# Antibody substitutions against a YbaB/EbfC family protein

The target is a YbaB/EbfC DNA-binding family protein from Microbacterium. The site spans several strands, their adjoining loops and a helix near the C-terminus.

Target sequence: MMGEQATLLERMQLLQEQGVALQEQLRASRREVEREISAYVGTEAVQVTVSLTETGFPAELEIHGPAKDRSAAEYTAAVNTAFLVTQATGAALPIEASRAIIAAVTSGEEPPSLTISDDFGQLAVTASFGSVRSVHLEDQWVRSCSDRVLAEEILRVAQQAAKASDTFHRFE

Starting antibody Fv: VH: QVQLQESGPGLVKPSETLSLTCTVSGYLKLPFPEDNWIRQPFGKGLEWMGYIDYSGSTNFNPSLKNRVTISRDTSKNQFSLKLSSVTAADTAVYYCARAKNTLTMEYWGQGTTVTVSS VL: DIQMTQSPSSLSASVGDRVTITCRASQDINILINWYQQKPGKAPKLLIYYDDNLASGVPSRFSGSGSGTDYTFTISSLQPEDIATYFCQQLYRYSATFGGGTKLEIK

Modelled complex:
């Protein structure tokens, strides 16, 4: 009992240290991606803002400003940047999410995720551990819908994907 | 509407490779498809074999991982299954299925019976 | 890995009855469960996905609920066309496992 308890404490400390190192690695990667996207998008791109609940789930999404060329590439970049930046400045990842990311990095496999599409396959959201990882938009849909409709549908599907991808029971 | 149809030999000899193709019509409605293979031995339950997603990434049932290959030919609107080193235990109805949500098989083919026999 | 224990294996009920079928997972699957209907000689048909979402065109008499390891599929008022075998399916960690099935017959 005493020896097993000491071993458990040592293993928990190692996992915590690995989690901290991984978080720093993720922050550096996020900064690099942010710099690359900023250089690519320019100043006349559509603006997207995302807010999260206290538990990190998508709460609101708004699309503003004139689009440069109103393409799926422009809107996908703006939406994915908004999720990336907002989630990066939020709370630290839960320990179980950190473990999954560490396991994926050491094994070369992607973290567990799932994808949800709308009823017409015009948008898809991939999420992992309650966080949105990517949004994919179909070009004709982006060109044919108002920014308000796009924002509402993207948020709705993102909320479904985040909820389904949450492997922890959230205490509320 | 999406329609799926399995094709391939109904009889395969032990130790050989089972090869099936699924032809998909109406593909343009689902730009982000996940394509799956599922089998059902006669009188038994369903067994998921694996998928290939819209990005080309694959995942396979761990119990079959070393024997299963799934591929896609987008120019023909087809995806395929290969199962190597078959035995009588691989005799089953084989279904192809398409999902728009991860591992959620909304569209199914009619199934094709494959018998492994000398 | 994850085992799905589906019960009962067979069930007989009258038209208009409420029918329940359960699946228990060997570990927490976080609502990642689907339900299918399969009629003899036919492919399965998706009814419920991610625990409680109705698939397109599925009647509202079908429903799902549950959490953690325990999940329930319900037909609120059994109809003659509901004669089939029903399967649950988990989808945790990039894989799928089906339950053993429940054969539903009408008296």
């Amino acid at each position: 009992m005493m020896g097993e308890q000491a071993t458990l404490l040592e293993r928990m400390q190692l996992l915590q240290e690995q989690g901290v190192a991984l978080q720093e690695q993720l922050r550096a990667s996020r900064r690099e991606v942010e710099r690359e996207i900023s250089a690519y998008v320019g100043t006349e791109a559509v603006q997207v803002t995302v807010s999260l609940t206290e538990t990190g789930f998508p709460a609101e999404l708004e699309i503003h400003g004139p689009a440069k060329d109103r393409s799926a590439a422009e809107y996908t970049a703006a939406v994915n940047t908004a999720f990336l930046v907002t989630q990066a400045t939020g709370a630290a990842l839960p320990i179980e999410a950190s473990r999954a990311i560490i396991a994926a990095v050491t094994s070369g496999e992607e973290p567990p995720s799932l994808t949800i599409s709308d009823d017409f396959g015009q948008l898809a959201v991939t999420a992992s551990f309650g966080s949105v990882r990517s949004v994919h938009l179909e070009d004709q849909w982006v060109r044919s819908c108002s920014d308000r409709v796009l924002a509402e549908e993207i948020l709705r599907v993102a909320q479904q994907a985040a909820k389904a991808s949450d492997t922890f029971h959230r205490f509320e | 509407q999406v329609q799926l149809q399995e094709s391939g030999p109904g009889l395969v000899k032990p130790s050989e490779t089972l090869s099936l193709t699924c032809t998909v019509s109406g593909y343009l409605k689902l730009p982000f498809p996940e394509d799956n293979w599922i089998r059902q031995p006669f009188g038994k339950g369903l067994e998921w074999m694996g998928y290939i997603d819209y990005s080309g990434s694959t995942n396979f049932n761990p119990s079959l991982k070393n024997r299963v290959t799934i591929s896609r030919d987008t120019s023909k609107n087809q995806f395929s299954l290969k199962l190597s080193s078959v035995t009588a235990a691989d005799t089953a109805v084989y279904y192809c299925a398409r999902a728009k949500n991860t591992l959620t098989m909304e569209y199914w083919g009619q199934g094709t019976t494959v018998t492994v026999s000398s | 890995d994850i085992q799905m224990t589906q019960s009962p294996s067979s069930l007989s009920a009258s038209v208009g009855d409420r029918v329940t079928i359960t699946c228990r997972a060997s570990q927490d699957i976080n609502i990642l469960i689907n339900w299918y209907q399969q009629k003899p000689g036919k492919a399965p048909k998706l009814l419920i996905y991610y625990d409680d979402n109705l698939a397109s065109g599925v009647p509202s008499r079908f429903s799902g609920s549950g959490s953690g390891t325990d999940y329930t599929f319900t037909i609120s008022s059994l109809q003659p066309e509901d004669i089939a075998t029903y399967f649950c399916q988990q989808l945790y960690r990039y894989s799928a496992t089906f339950g053993g099935g429940t054969k539903l017959e009408i008296k």

Every structure and binding outcome here is a computer prediction rather than a measurement. Numbering is sequential along each chain; binder residues are marked heavy or light, and all others belong to the target.

## Heavy N101→K and light A96→L

Heavy N101, in CDR-H3, rests against I116 and hydrogen-bonds to the S117 backbone. Light A96, in CDR-L3, has no steady contact. Are these substitutions tolerated without loss of predicted affinity?

No, predicted affinity falls sharply, and the antibody cannot be placed reliably. Lysine may be too long for asparagine's backbone bond, though the leucine could also contribute. The starting design remains the running best.

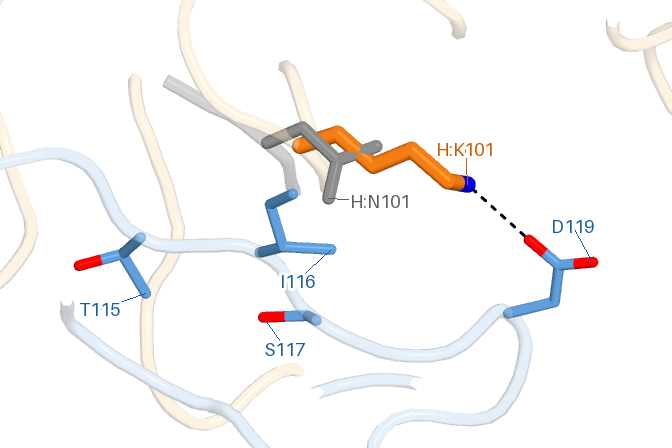
Heavy N101→K near I116 and S117, with the old side chain gray, the new one orange and target residues blue. Here and below, any dashes link polar atoms that lie close in one sampled model; the text counts only contacts that most of the models share.

## Light I31→V and light Y94→N

Light I31, in CDR-L1, makes no lasting contact. Light Y94, in CDR-L3, lies against P111 and P112 and hydrogen-bonds to the P111 backbone. True or false: this pair strengthens predicted binding?

True, modelled binding improves greatly, and this design becomes the running best. Light V31 also lacks steady contact, while light N94 bonds to the S113 backbone. A compact amide may suit this exposed backbone, although neither substitution is tested alone. Elsewhere, heavy Y54 loses its hydrogen bond to H136.

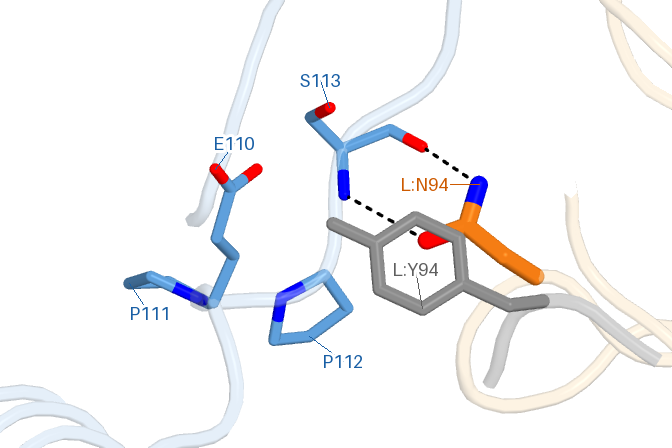
Light Y94→N beside P111, P112 and S113.

## Light L32→F and light D52→P

Light L32, in CDR-L1, touches helix residue A164, and light D52, in CDR-L2, forms a salt bridge with K163. Is the effect on predicted affinity enhancing, neutral or detrimental?

Strongly detrimental. Light F32 reaches L114, S165 and T167, but the salt bridge disappears and the antibody shifts, bringing CDR-H1 against L137 and E138. The extra contacts apparently cannot offset the lost charge pair or possible crowding by the ring.

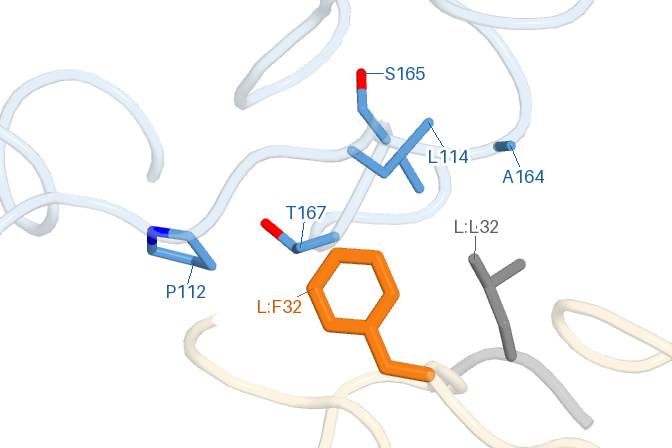
Light L32→F among L114, A164, S165 and T167.

## Heavy Y54→Q and heavy K100→A

Heavy Y54, in CDR-H2, currently has no steady partner. Heavy K100, in CDR-H3, touches S117, bonds to its backbone and forms a salt bridge with D119. Does predicted affinity survive these substitutions intact?

No, it drops. Heavy Q54 finds no partner either, and heavy A100 holds S117 only through its own backbone. Losing the positive charge beside D119 is a likely cost.

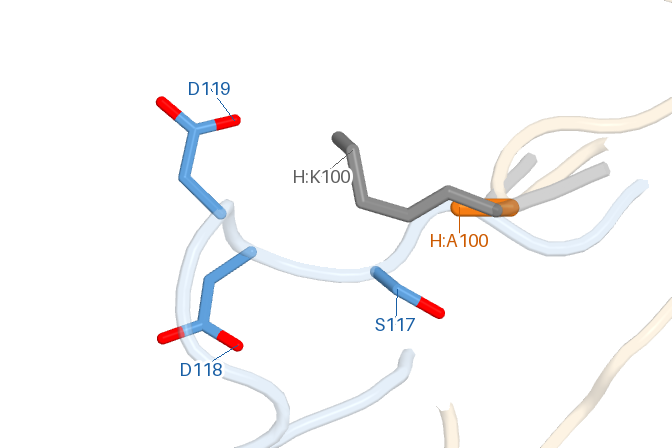
Heavy K100→A beside S117 and D119.

## Light Y50→L and light N94→D

Light Y50, in CDR-L2, spans I116 and A164, while light N94 bonds to the S113 backbone. True or false: these substitutions tighten modelled binding?

False; it becomes much weaker. Light L50 keeps only I116, and light D94 loses the bond and merely grazes F168. Leucine probably lacks the reach to bridge strand and helix, and aspartate cannot donate a hydrogen bond as asparagine does.

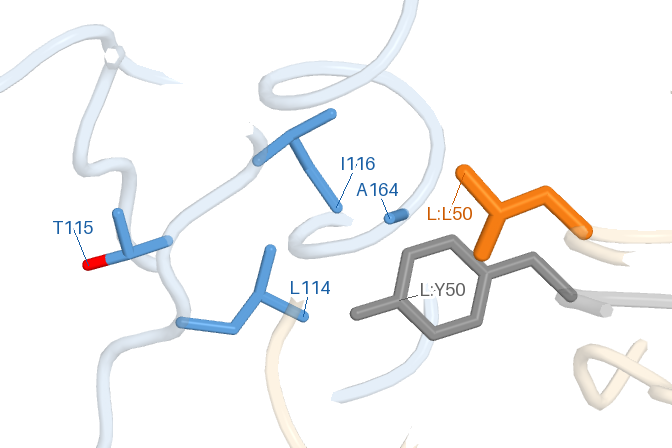
Light Y50→L near I116 and A164.

## Heavy F32→W and light N30→S

Heavy F32, in CDR-H1, sits against A124 and H136. Light N30, in CDR-L1, contacts T167. Is this pair enhancing, neutral or detrimental for computed affinity?

Strongly enhancing, and both substitutions enter the running best. Heavy W32 keeps the old contacts and adds Q122, L123, L137 and E138. Light S30 retains T167 and gains a backbone-to-backbone bond with R170. Heavy K29 now meets G121, and heavy Y54 touches T115 and bonds to T126. The larger indole plausibly covers the strands better, though the serine may share the credit.

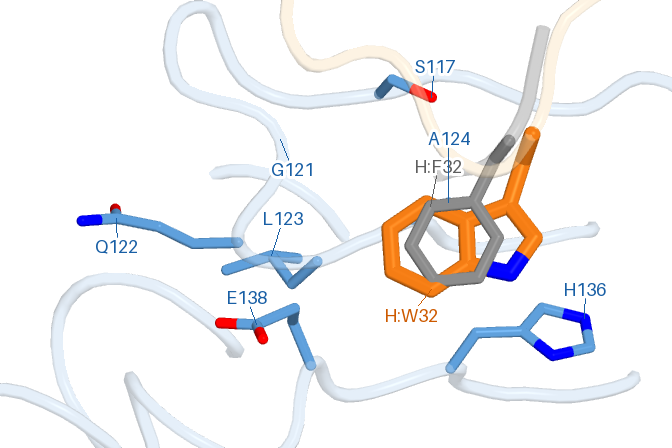
Heavy F32→W among Q122, L123, A124, H136 and E138.

## Heavy N101→S and heavy T102→N

In CDR-H3, heavy N101 engages I116 and the S117 backbone. Heavy T102 touches L114 and bonds to the T115 backbone through both main chain and side chain. Is the pair tolerated with no loss of expected affinity?

No, the predicted loss is large, and no dependable bound arrangement emerges. Serine shortens one side chain, while asparagine replaces the other's hydroxyl and methyl, probably spoiling a precise fit along the strand.

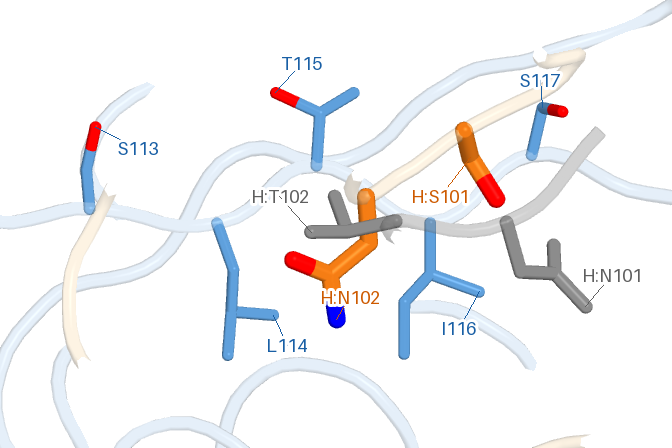
Heavy N101→S and heavy T102→N alongside L114 through S117.

## Heavy Y54→D and light L32→I

Heavy Y54 lies against T115 and H136 and hydrogen-bonds to T126 and H136. Light L32 contacts A164 and T167. True or false: this design is predicted to bind more strongly?

False; predicted binding weakens. Heavy D54 loses contact, and light I32 only brushes L114, A164 and T167. Light S30 and light R93 also lose contacts. Aspartate seems too short to replace tyrosine, and isoleucine's branching may fit the helix less well.

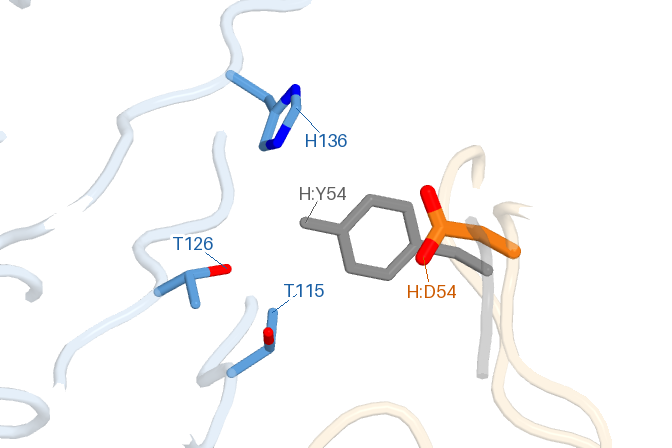
Heavy Y54→D near T115, T126 and H136.

## Heavy P31→A and light R93→M

Heavy P31, in CDR-H1, rests on G121. Light R93, in CDR-L3, touches P112, F129 and F168 and bonds to the F168 backbone. Is the modelled effect on affinity enhancing, neutral or detrimental?

Detrimental. Heavy A31 leaves G121, light M93 keeps only P112, and heavy K29 loses G121 and its salt bridge with E138. Proline may hold CDR-H1 in a useful shape, but the two effects are not separated.

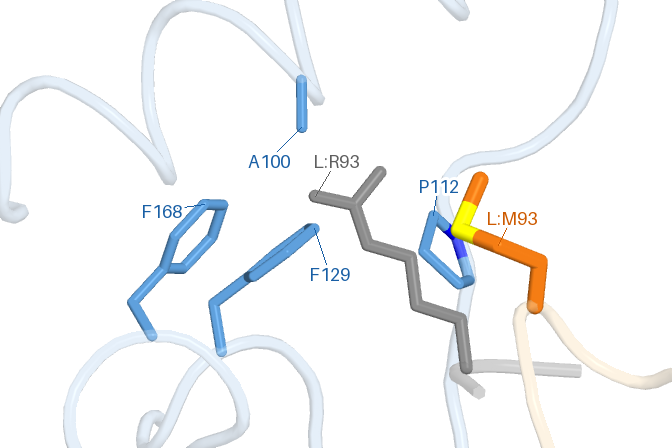
Light R93→M among P112, F129 and F168.

## Heavy K100→Y and heavy T102→H

Heavy K100 holds S117 and D119, while heavy T102 meets L114 and the T115 backbone. Can both positions take rings without losing predicted affinity?

No, it falls steeply, and the antibody's placement becomes uncertain. Tyrosine cannot supply the salt bridge, and either ring may keep CDR-H3 from approaching the strand closely.

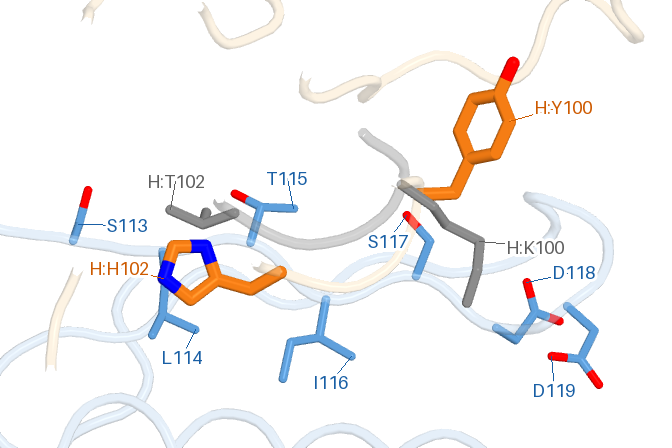
Heavy K100→Y and heavy T102→H near L114, T115, S117 and D119.

## Heavy W32→F and light R93→Y

Heavy W32 covers Q122 through A124 and H136 through E138. Light R93 engages P112, F129 and F168. True or false: these substitutions improve computed binding?

False; it is far weaker. Heavy F32 retains just L123, A124 and H136, and light Y93 just P112. Heavy K29 and heavy Y54 also lose packing, suggesting that tryptophan supports its neighbours, though the new tyrosine may carry its own cost.

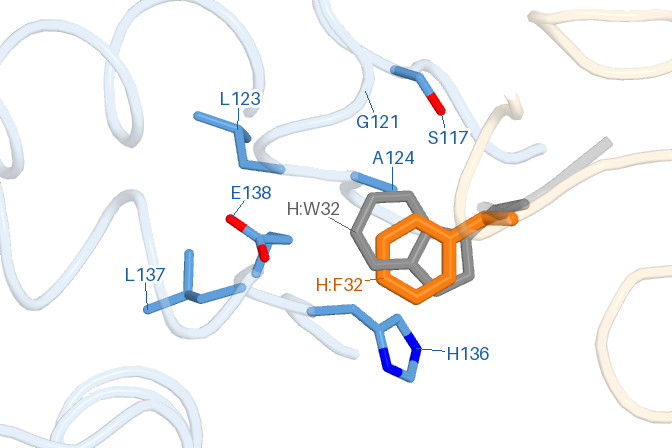
Heavy W32→F near L123, A124, H136 and E138.

## Light D28→L and light R93→N

Light D28, in CDR-L1, grazes F171. Light R93 contacts P112, F129 and F168, including the F168 backbone. Does this pair enhance predicted affinity, leave it alone or harm it?

The predicted effect is about neutral, and the running best stays. Light L28 has no steady contact, light N93 only skims P112, and light N94 loses its packing there. The arginine's contacts therefore seem less important than they look.

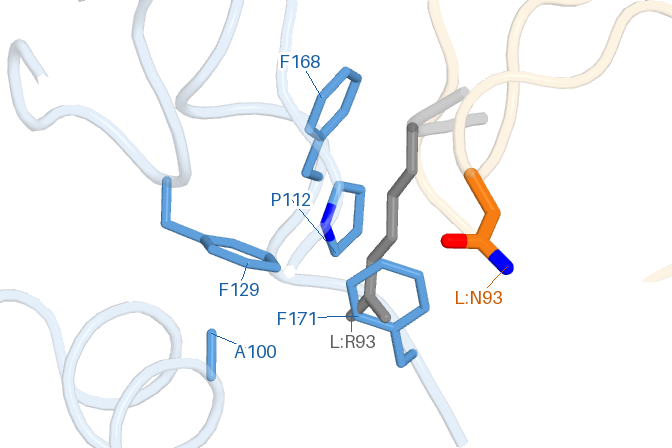
Light R93→N near P112, F129 and F168.

## Heavy K29→W and light N94→L

Heavy K29, in CDR-H1, touches G121 and pairs with acidic E138. Light N94 touches P112 and bonds to the S113 backbone. True or false: these hydrophobic replacements strengthen modelled binding?

False; it weakens greatly. Heavy W29 makes no lasting contact, light L94 keeps P112 without the bond, and light R93 loses F129 and F168. The likely reason is that neither replacement can reproduce the original polar interaction.

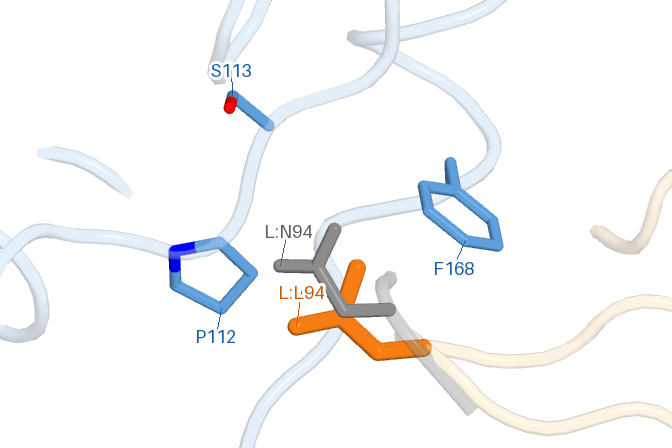
Light N94→L beside P112, S113 and F168.

## Heavy W32→L and light D28→L

Heavy W32 spreads across the patch around A124 and H136, while light D28 only brushes F171. Is the expected effect on affinity enhancing, neutral or detrimental?

Detrimental. Heavy L32 touches T115, A124 and H136. Heavy P31 and light S30 gain contacts, but heavy Y54 loses T115 and its bonds to T126 and H136. Reduced coverage is the likelier cause, since light D28→L also occurs in the neutral design.

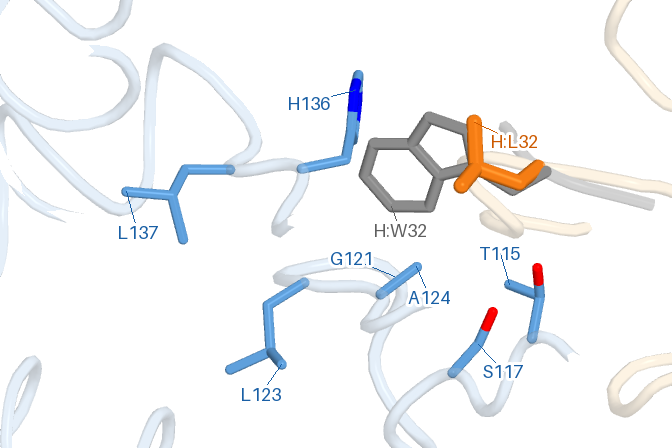
Heavy W32→L near T115, A124 and H136.

## What the target wants

The overall best design carries heavy F32→W, light N30→S, light I31→V and light Y94→N. It is predicted to bind far better than the start, with a confidently modelled interface.

Final sequence: VH: QVQLQESGPGLVKPSETLSLTCTVSGYLKLPWPEDNWIRQPFGKGLEWMGYIDYSGSTNFNPSLKNRVTISRDTSKNQFSLKLSSVTAADTAVYYCARAKNTLTMEYWGQGTTVTVSS VL: DIQMTQSPSSLSASVGDRVTITCRASQDISVLINWYQQKPGKAPKLLIYYDDNLASGVPSRFSGSGSGTDYTFTISSLQPEDIATYFCQQLYRNSATFGGGTKLEIK

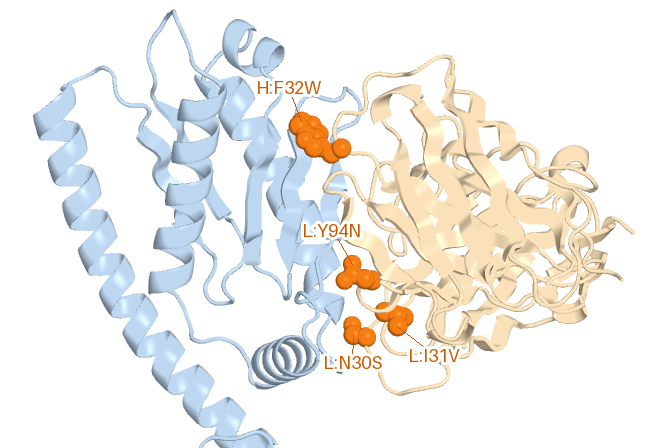
The final complex, with the target pale blue, the binder pale orange and side chains that differ from the start as orange spheres.

The predictions favor polar side chains matched to exposed backbone: heavy N101 and heavy T102 along L114 through S117, and light N94 at S113. They also favor lysines, heavy K100 and heavy K29, opposite D119 and E138.

For packing, they prefer broad aromatics: heavy W32 over A124 and H136, heavy Y54 reaching T126, and light Y50 bridging I116 and A164. Heavy P31 against G121, light L32 on the helix and small light S30 beside R170 complete the interface, while light D28 and light R93 appear less essential.

Because the substitutions come in pairs, these individual preferences are inferences. Together, the predictions argue against crowding CDR-H3, shrinking the aromatics, removing salt bridges or trading backbone hydrogen bonds for hydrophobic bulk.